# Nanobody substitutions against a Bacillus phage tail protein

Target, a Bacillus phage tail protein (possibly one domain of it): MAFPVNKVLLTKEQVSNNQGFVLLGIKDWYEYEDGQKKPQATGVKYTCLLKGMEYEKIEVKVPFDRGALHIEPEELESAGGEIPVDFDGFEGKFYVNTNGSRAMADVSFKAKSIFADDSSVVEDWVAN

Starting nanobody, numbered sequentially rather than by an antibody scheme: QVKLEESGGGLVQAGRSLRLSCAASEHLDSINVMGWFRQAPGKERESVAVISSSRGSTSYADSVKGRFTISRDNAKKTLYLQMNSLKPEDTAVYYCAAYTLAPGAITSWGQGTQVTVSS

Modelled complex:
Amino acid sequence: MAFPVNKVLLTKEQVSNNQGFVLLGIKDWYEYEDGQKKPQATGVKYTCLLKGMEYEKIEVKVPFDRGALHIEPEELESAGGEIPVDFDGFEGKFYVNTNGSRAMADVSFKAKSIFADDSSVVEDWVAN
Amino acid sequence: QVKLEESGGGLVQAGRSLRLSCAASEHLDSINVMGWFRQAPGKERESVAVISSSRGSTSYADSVKGRFTISRDNAKKTLYLQMNSLKPEDTAVYYCAAYTLAPGAITSWGQGTQVTVSS
């Protein structure tokens, strides 16, 4: 009997090492049924940089029905290709990835909603 | 770049109220942080009230807390500062400010509106 690692949830603070998330990319997220891609996107996958976790990149899935951020690629580009973001209802969940030559532990990331992280600006303005 | 225009300033007796308006050239949902600052003669500009679009949170300077209220009207593209129980110490030029992440992480300022509170 093995420890049920898939029942352990990681918080956004643990995953980001309390250093937040930087949005780098956006693409539609589709679910698959019986090996076939569903015709309608379920939500958006956000590629995020983790400055506090050795600059690793993760994908965070946010469903359309729960407030996915509608950022046009042009808006991301005009912000310099990087937007500080935060999440509500973030969870990281362990799973066993069997798509390679051997089984590997991996983490999937989902959140209920995404928004621009303006907290540092607010703090600067309040302290001023 | 967002353009901001303040209005509603003037001369008012201490203890009375005044409401400032800041008209924005863009929809407020596209503005990440907005706020009111003030600068009295011979003093440095100081923050008065700040509102964040993403969280809807507000923050106030200790000197105005309980007396001033920041709010927004998205339909009118307008930021407000309701100033109650005004004191002579509130005399200053009041500036509206807006921060946007795109394009280029820019802070925009209005030209200011004078508020004078007489004893």

All structures and binding outcomes here were computed predictions, and none was measured experimentally.

1. The first variant carried L101->F and A102->P in CDR3. Binder L101 had only grazed target A79, I83 and A116, and binder A102 had grazed target S78 and A79. The variant roughly matched the starting design in predicted binding, so the starting design remained the parent. F101 rested against target I83 and A116, and P102 against target I83, but these closer contacts brought no evident gain.

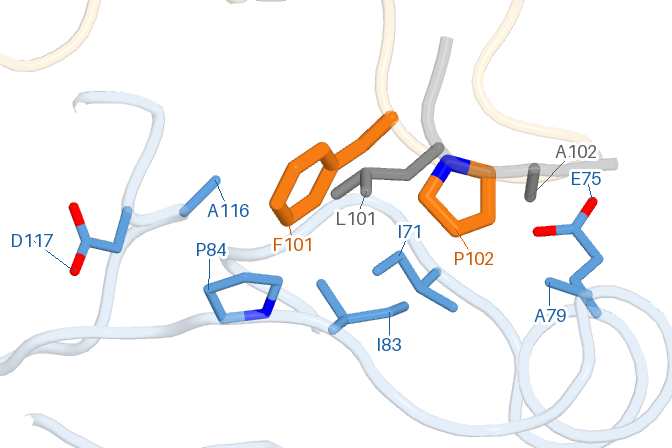
L101->F and A102->P near target A79, I83 and A116, with old side chains gray, new ones orange and target residues blue. Each close-up shows one of several predicted models, with close polar atoms joined by dashes; only those that persist from model to model count as bonds in the text.

2. T100->S, A102->F and P103->Y were made together in CDR3, where T100 had no stable contact and A102 and P103 only brushed the target around S78. Predicted binding was tighter, and this variant became the parent. The pose shifted, and F102 lay against target E75, L76, A79 and I83, while S100 and Y103 made no lasting contact. Binder I31 also reached target I71. Covering the largely hydrophobic patch with F102 probably helped, although its effect was not isolated.

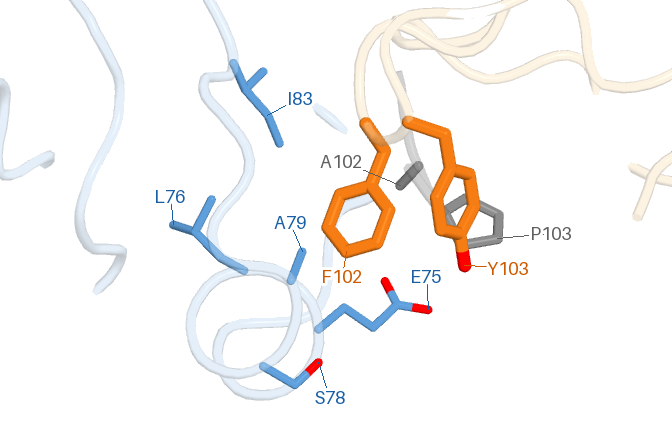
A102->F and P103->Y beside target E75, L76, S78, A79 and I83.

3. S52->N and S57->N changed CDR2, where S52 had hydrogen-bonded to target D118 and S57 had skimmed target V122. Modelled binding dropped sharply. N52 still bonded to D118 and N57 had no stable partner, while the backbone hydrogen bond between binder A49 and target W125 disappeared. The local contacts did not explain so large a loss.

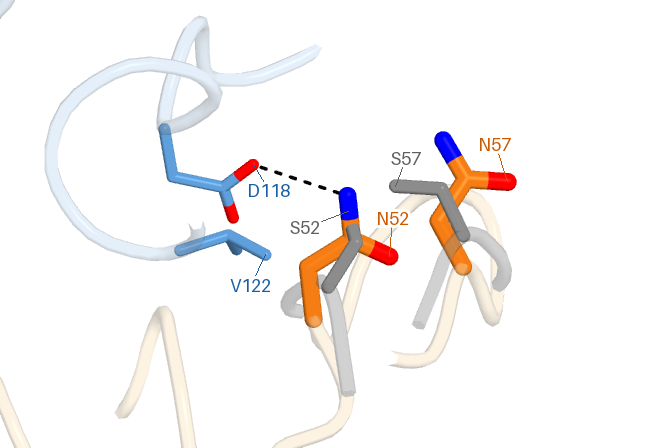
S52->N and S57->N with target D118 and V122.

4. This variant combined S54->M, L101->E and F102->N. Binder S54 had touched target F115 and bonded to the A116 backbone, L101 had touched target D118, and F102 had covered the hydrophobic patch. It was a far weaker predicted binder than the parent. No reliable pose emerged. A carboxylate near target D118 and a polar amide on the patch were both plausible liabilities.

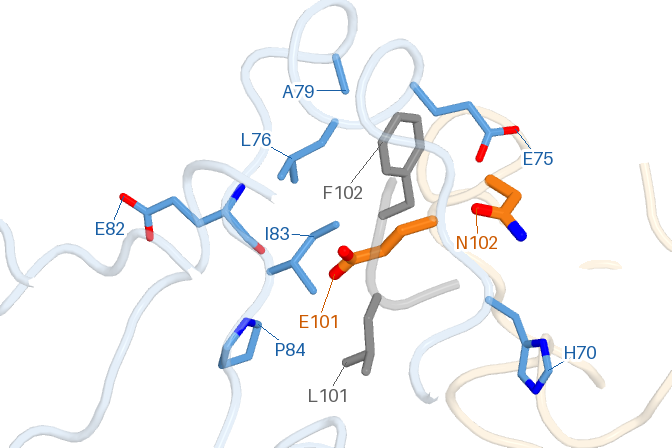
F102->N and L101->E laid onto the parent's pose, near target E75, L76, A79 and I83.

5. S100->I and F102->A replaced a serine with no stable contact and the ring covering target E75, L76, A79 and I83. Introducing them decreased predicted affinity. I100 found no steady partner either, and A102 reached only target E75. The shrunken footprint supported the inference that position 102 needed enough bulk to span the patch.

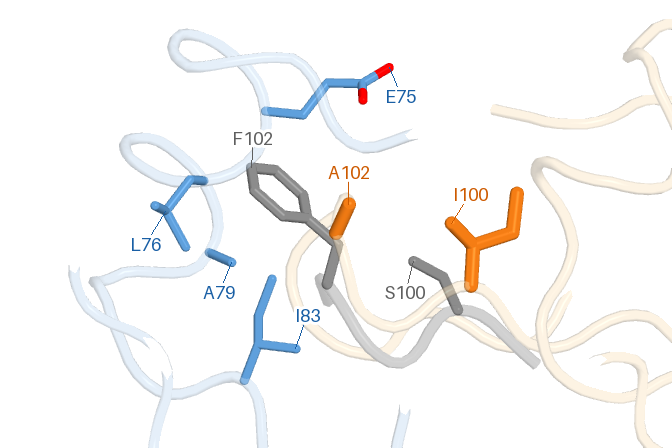
F102->A and S100->I with target E75, L76, A79 and I83.

6. G35->N in CDR1 accompanied Y99->D in CDR3. Binder G35 had lightly touched target W125, and Y99 had leaned on target V121 and W125. The variant fell far short of the parent in predicted binding. It could not be placed with confidence. Swapping an aromatic ring for a charge beside these nonpolar helix residues was probably costly, and N35 may have added crowding.

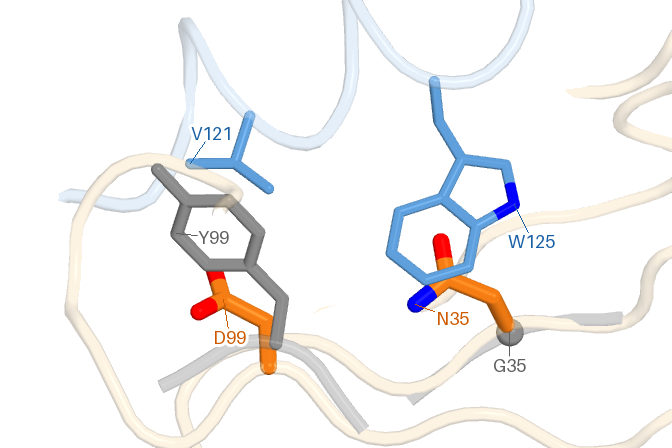
Y99->D and G35->N laid onto the parent's pose, with target V121 and W125.

7. V33->F and F102->M altered a CDR1 valine that contacted target D118 and V121, along with the ring on the hydrophobic patch. Binding was predicted to be much looser. F33 kept the valine's partners, M102 no longer reached target L76, and backbone hydrogen bonds to target D118 and W125 were lost elsewhere. The bulkier F33 may have nudged neighboring binder residues away from the target.

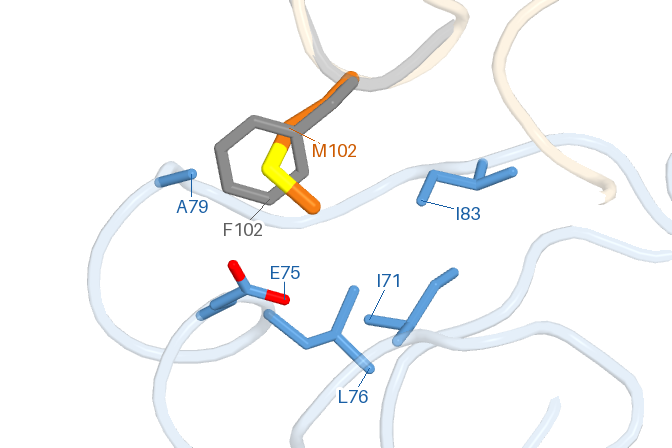
F102->M among target I71, E75, L76, A79 and I83.

8. V33->G was tried with T58->Y. Binder V33 had sat against target D118 and V121, whereas T58 in CDR2 had scarcely reached target V122. Computed binding fell steeply. The pose moved, G33 only brushed target V121 and W125, and Y58 made no stable contact. CDR1 also lost contacts with target H70 and I71. Removing the valine side chain probably left that loop less well supported.

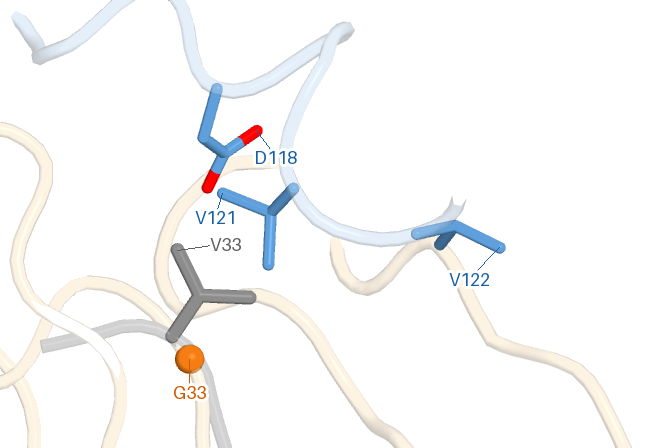
V33->G facing target D118, V121 and V122.

9. S54->D, R55->L and F102->W came together. Binder S54 and R55 had both touched target F115, R55 had formed a salt bridge with target D88, and F102 had occupied the hydrophobic patch. The result was a much weaker predicted binder. With no dependable pose, the cause stayed uncertain. Making CDR2 more negative near target D88 and D118 could have hurt, as could an oversized tryptophan.

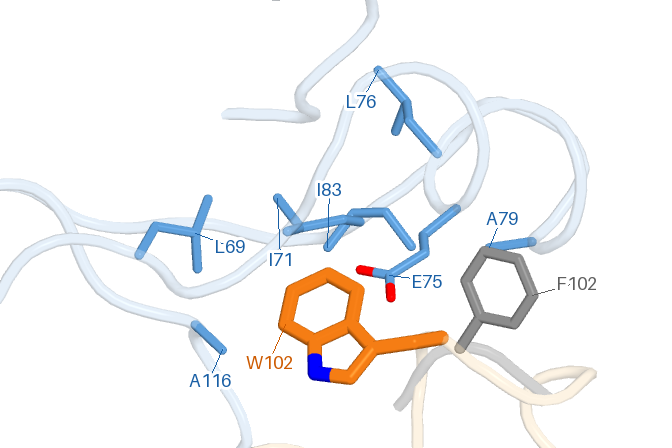
F102->W with target I71, E75, L76, A79 and I83.

10. The next substitutions were S53->M, S54->K and L101->I. Binder S53 had hydrogen-bonded to target D118, S54 had bonded to the target A116 backbone, and L101 had touched D118. Together they lowered predicted affinity. M53 had no stable contact, K54 touched target F115 without the hydrogen bond, and I101 met target P84 and A116. The salt bridge to target D88 also went. The longer side chains apparently could not reproduce the serines' close polar contacts.

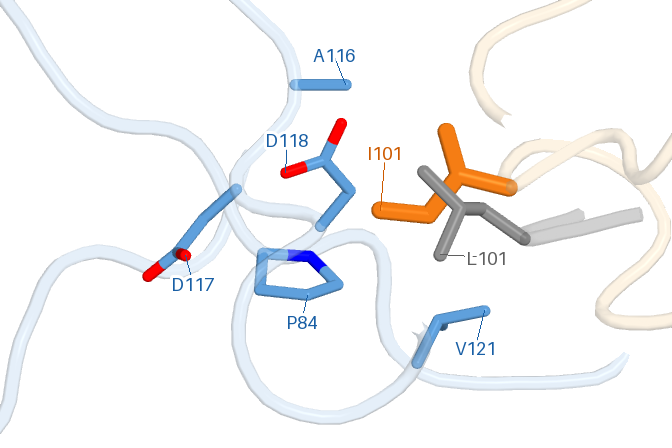
L101->I near target P84, A116 and D118.

11. S59->D in CDR2 was paired with F102->L. Binder S59 had contacted target V122, and F102 had contacted target E75, L76, A79 and I83. This variant outperformed the parent in predicted binding and replaced it. L102 kept all of the ring's partners, and D59 lay against target V126. Binder L101 gained target I83, and Y103 gained target A79. The more compact leucine may have let CDR3 settle closer, though D59 could also have contributed.

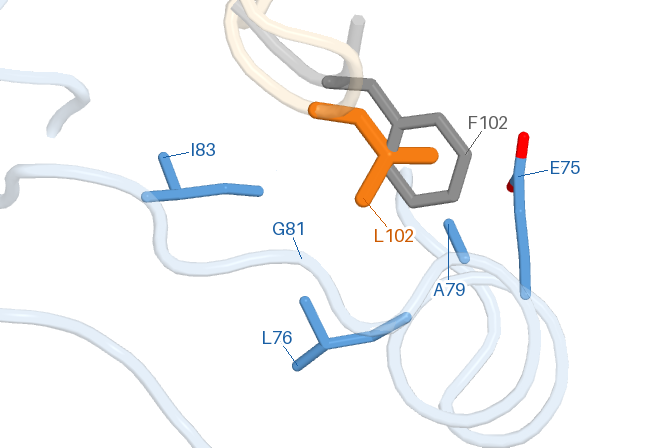
F102->L beside target E75, L76, A79 and I83.

12. V50->G and Y103->L changed a CDR2 valine resting on target V122 and W125 and the tyrosine touching target A79. Predicted binding was far looser than the new parent's. G50 made only glancing contacts, L103 made no steady ones, and binder S53 lost its hydrogen bonds to target D118. A gap beside target W125 was a likely cause, inseparable here from the loss of the tyrosine.

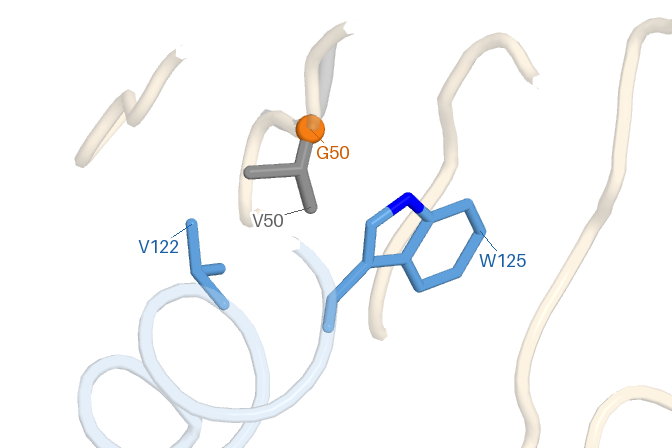
V50->G facing target V122 and W125.

13. R55->W and L101->Y replaced the arginine that engaged target D88 and F115 and the leucine that touched target I83 and D118. Binding dropped greatly in the model. In a shifted pose, W55 retained target F115 without the salt bridge, while Y101 contacted target I83 and P84 and bonded to the D117 backbone. These new contacts seemingly could not offset the missing charge pair and binder S47's lost packing against target W125 and V126.

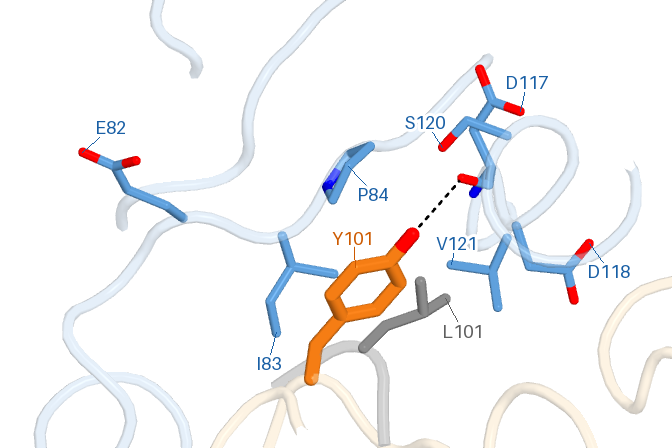
L101->Y near target I83, P84, D117 and D118.

14. S53->G and Y99->G removed a hydroxyl bonded to target D118 and a ring lying against target V121 and W125. This binder was predicted to be far weaker than the parent. G53 kept only the backbone hydrogen bond, and G99 hardly reached target W125, which also lost contacts with binder S47, A49 and A97. As in variant 6, losing Y99 probably left the tryptophan poorly enclosed.

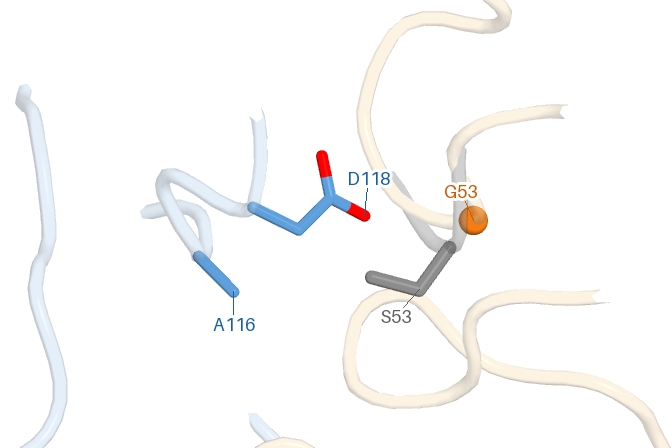
S53->G with target A116 and D118.

15. S54->V, Y99->R and L101->K were combined. Binder S54 had engaged target F115 and A116, Y99 had met target V121 and W125, and L101 had met target I83 and D118. Introducing them greatly decreased predicted affinity. No trustworthy pose was obtained. Charged side chains probably suited the nonpolar contacts poorly, and valine lacked the serine's hydrogen-bonding hydroxyl.

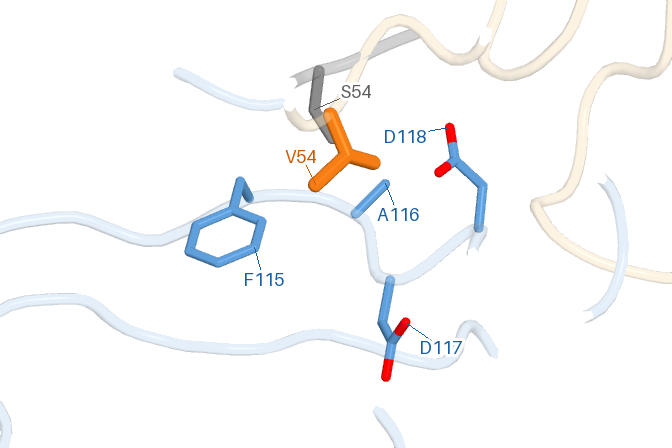
S54->V laid onto the parent's pose, near target F115, A116, D117 and D118.

The best design was variant 11, which differed from the start by S59->D, T100->S, A102->L and P103->Y. Its predicted binding was far better than the starting design's, and its interface was modelled with moderate confidence.

Final sequence: QVKLEESGGGLVQAGRSLRLSCAASEHLDSINVMGWFRQAPGKERESVAVISSSRGSTDYADSVKGRFTISRDNAKKTLYLQMNSLKPEDTAVYYCAAYSLLYGAITSWGQGTQVTVSS

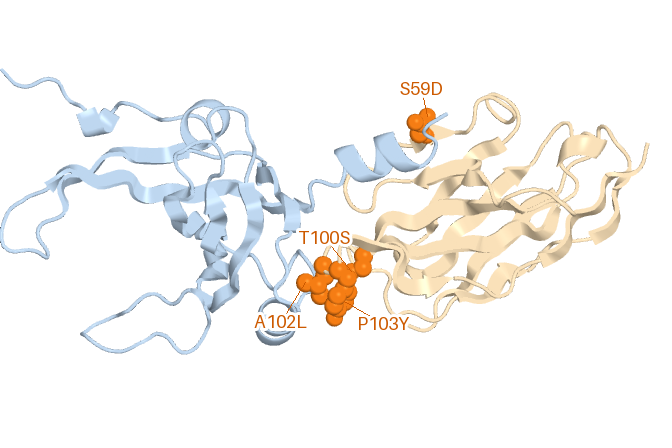
The final complex, with the target pale blue, the binder pale orange and side chains that differ from the start shown as orange spheres.

The predictions favored a binder that covered two nonpolar areas of the target. Target W125 and its helix neighbors V121 and V122 were surrounded by binder V33, F37, S47, V50, A97 and Y99, with an aromatic ring at 99 and valines at 33 and 50 preferred over the alternatives tried. The patch around target L76, A79 and I83 was best served by leucine or phenylalanine at binder 102, flanked in the final design by L101 and Y103.

The favored polar contacts came largely from binder CDR2: small serines at 52 to 54 hydrogen-bonded to target D118 and the A116 backbone, and R55 paired with target D88. The predictions argued against glycine at established contacts, charges at 99 or 101, larger residues in place of those serines, and loss of the arginine. Because every variant carried several substitutions, each of these preferences remained an inference.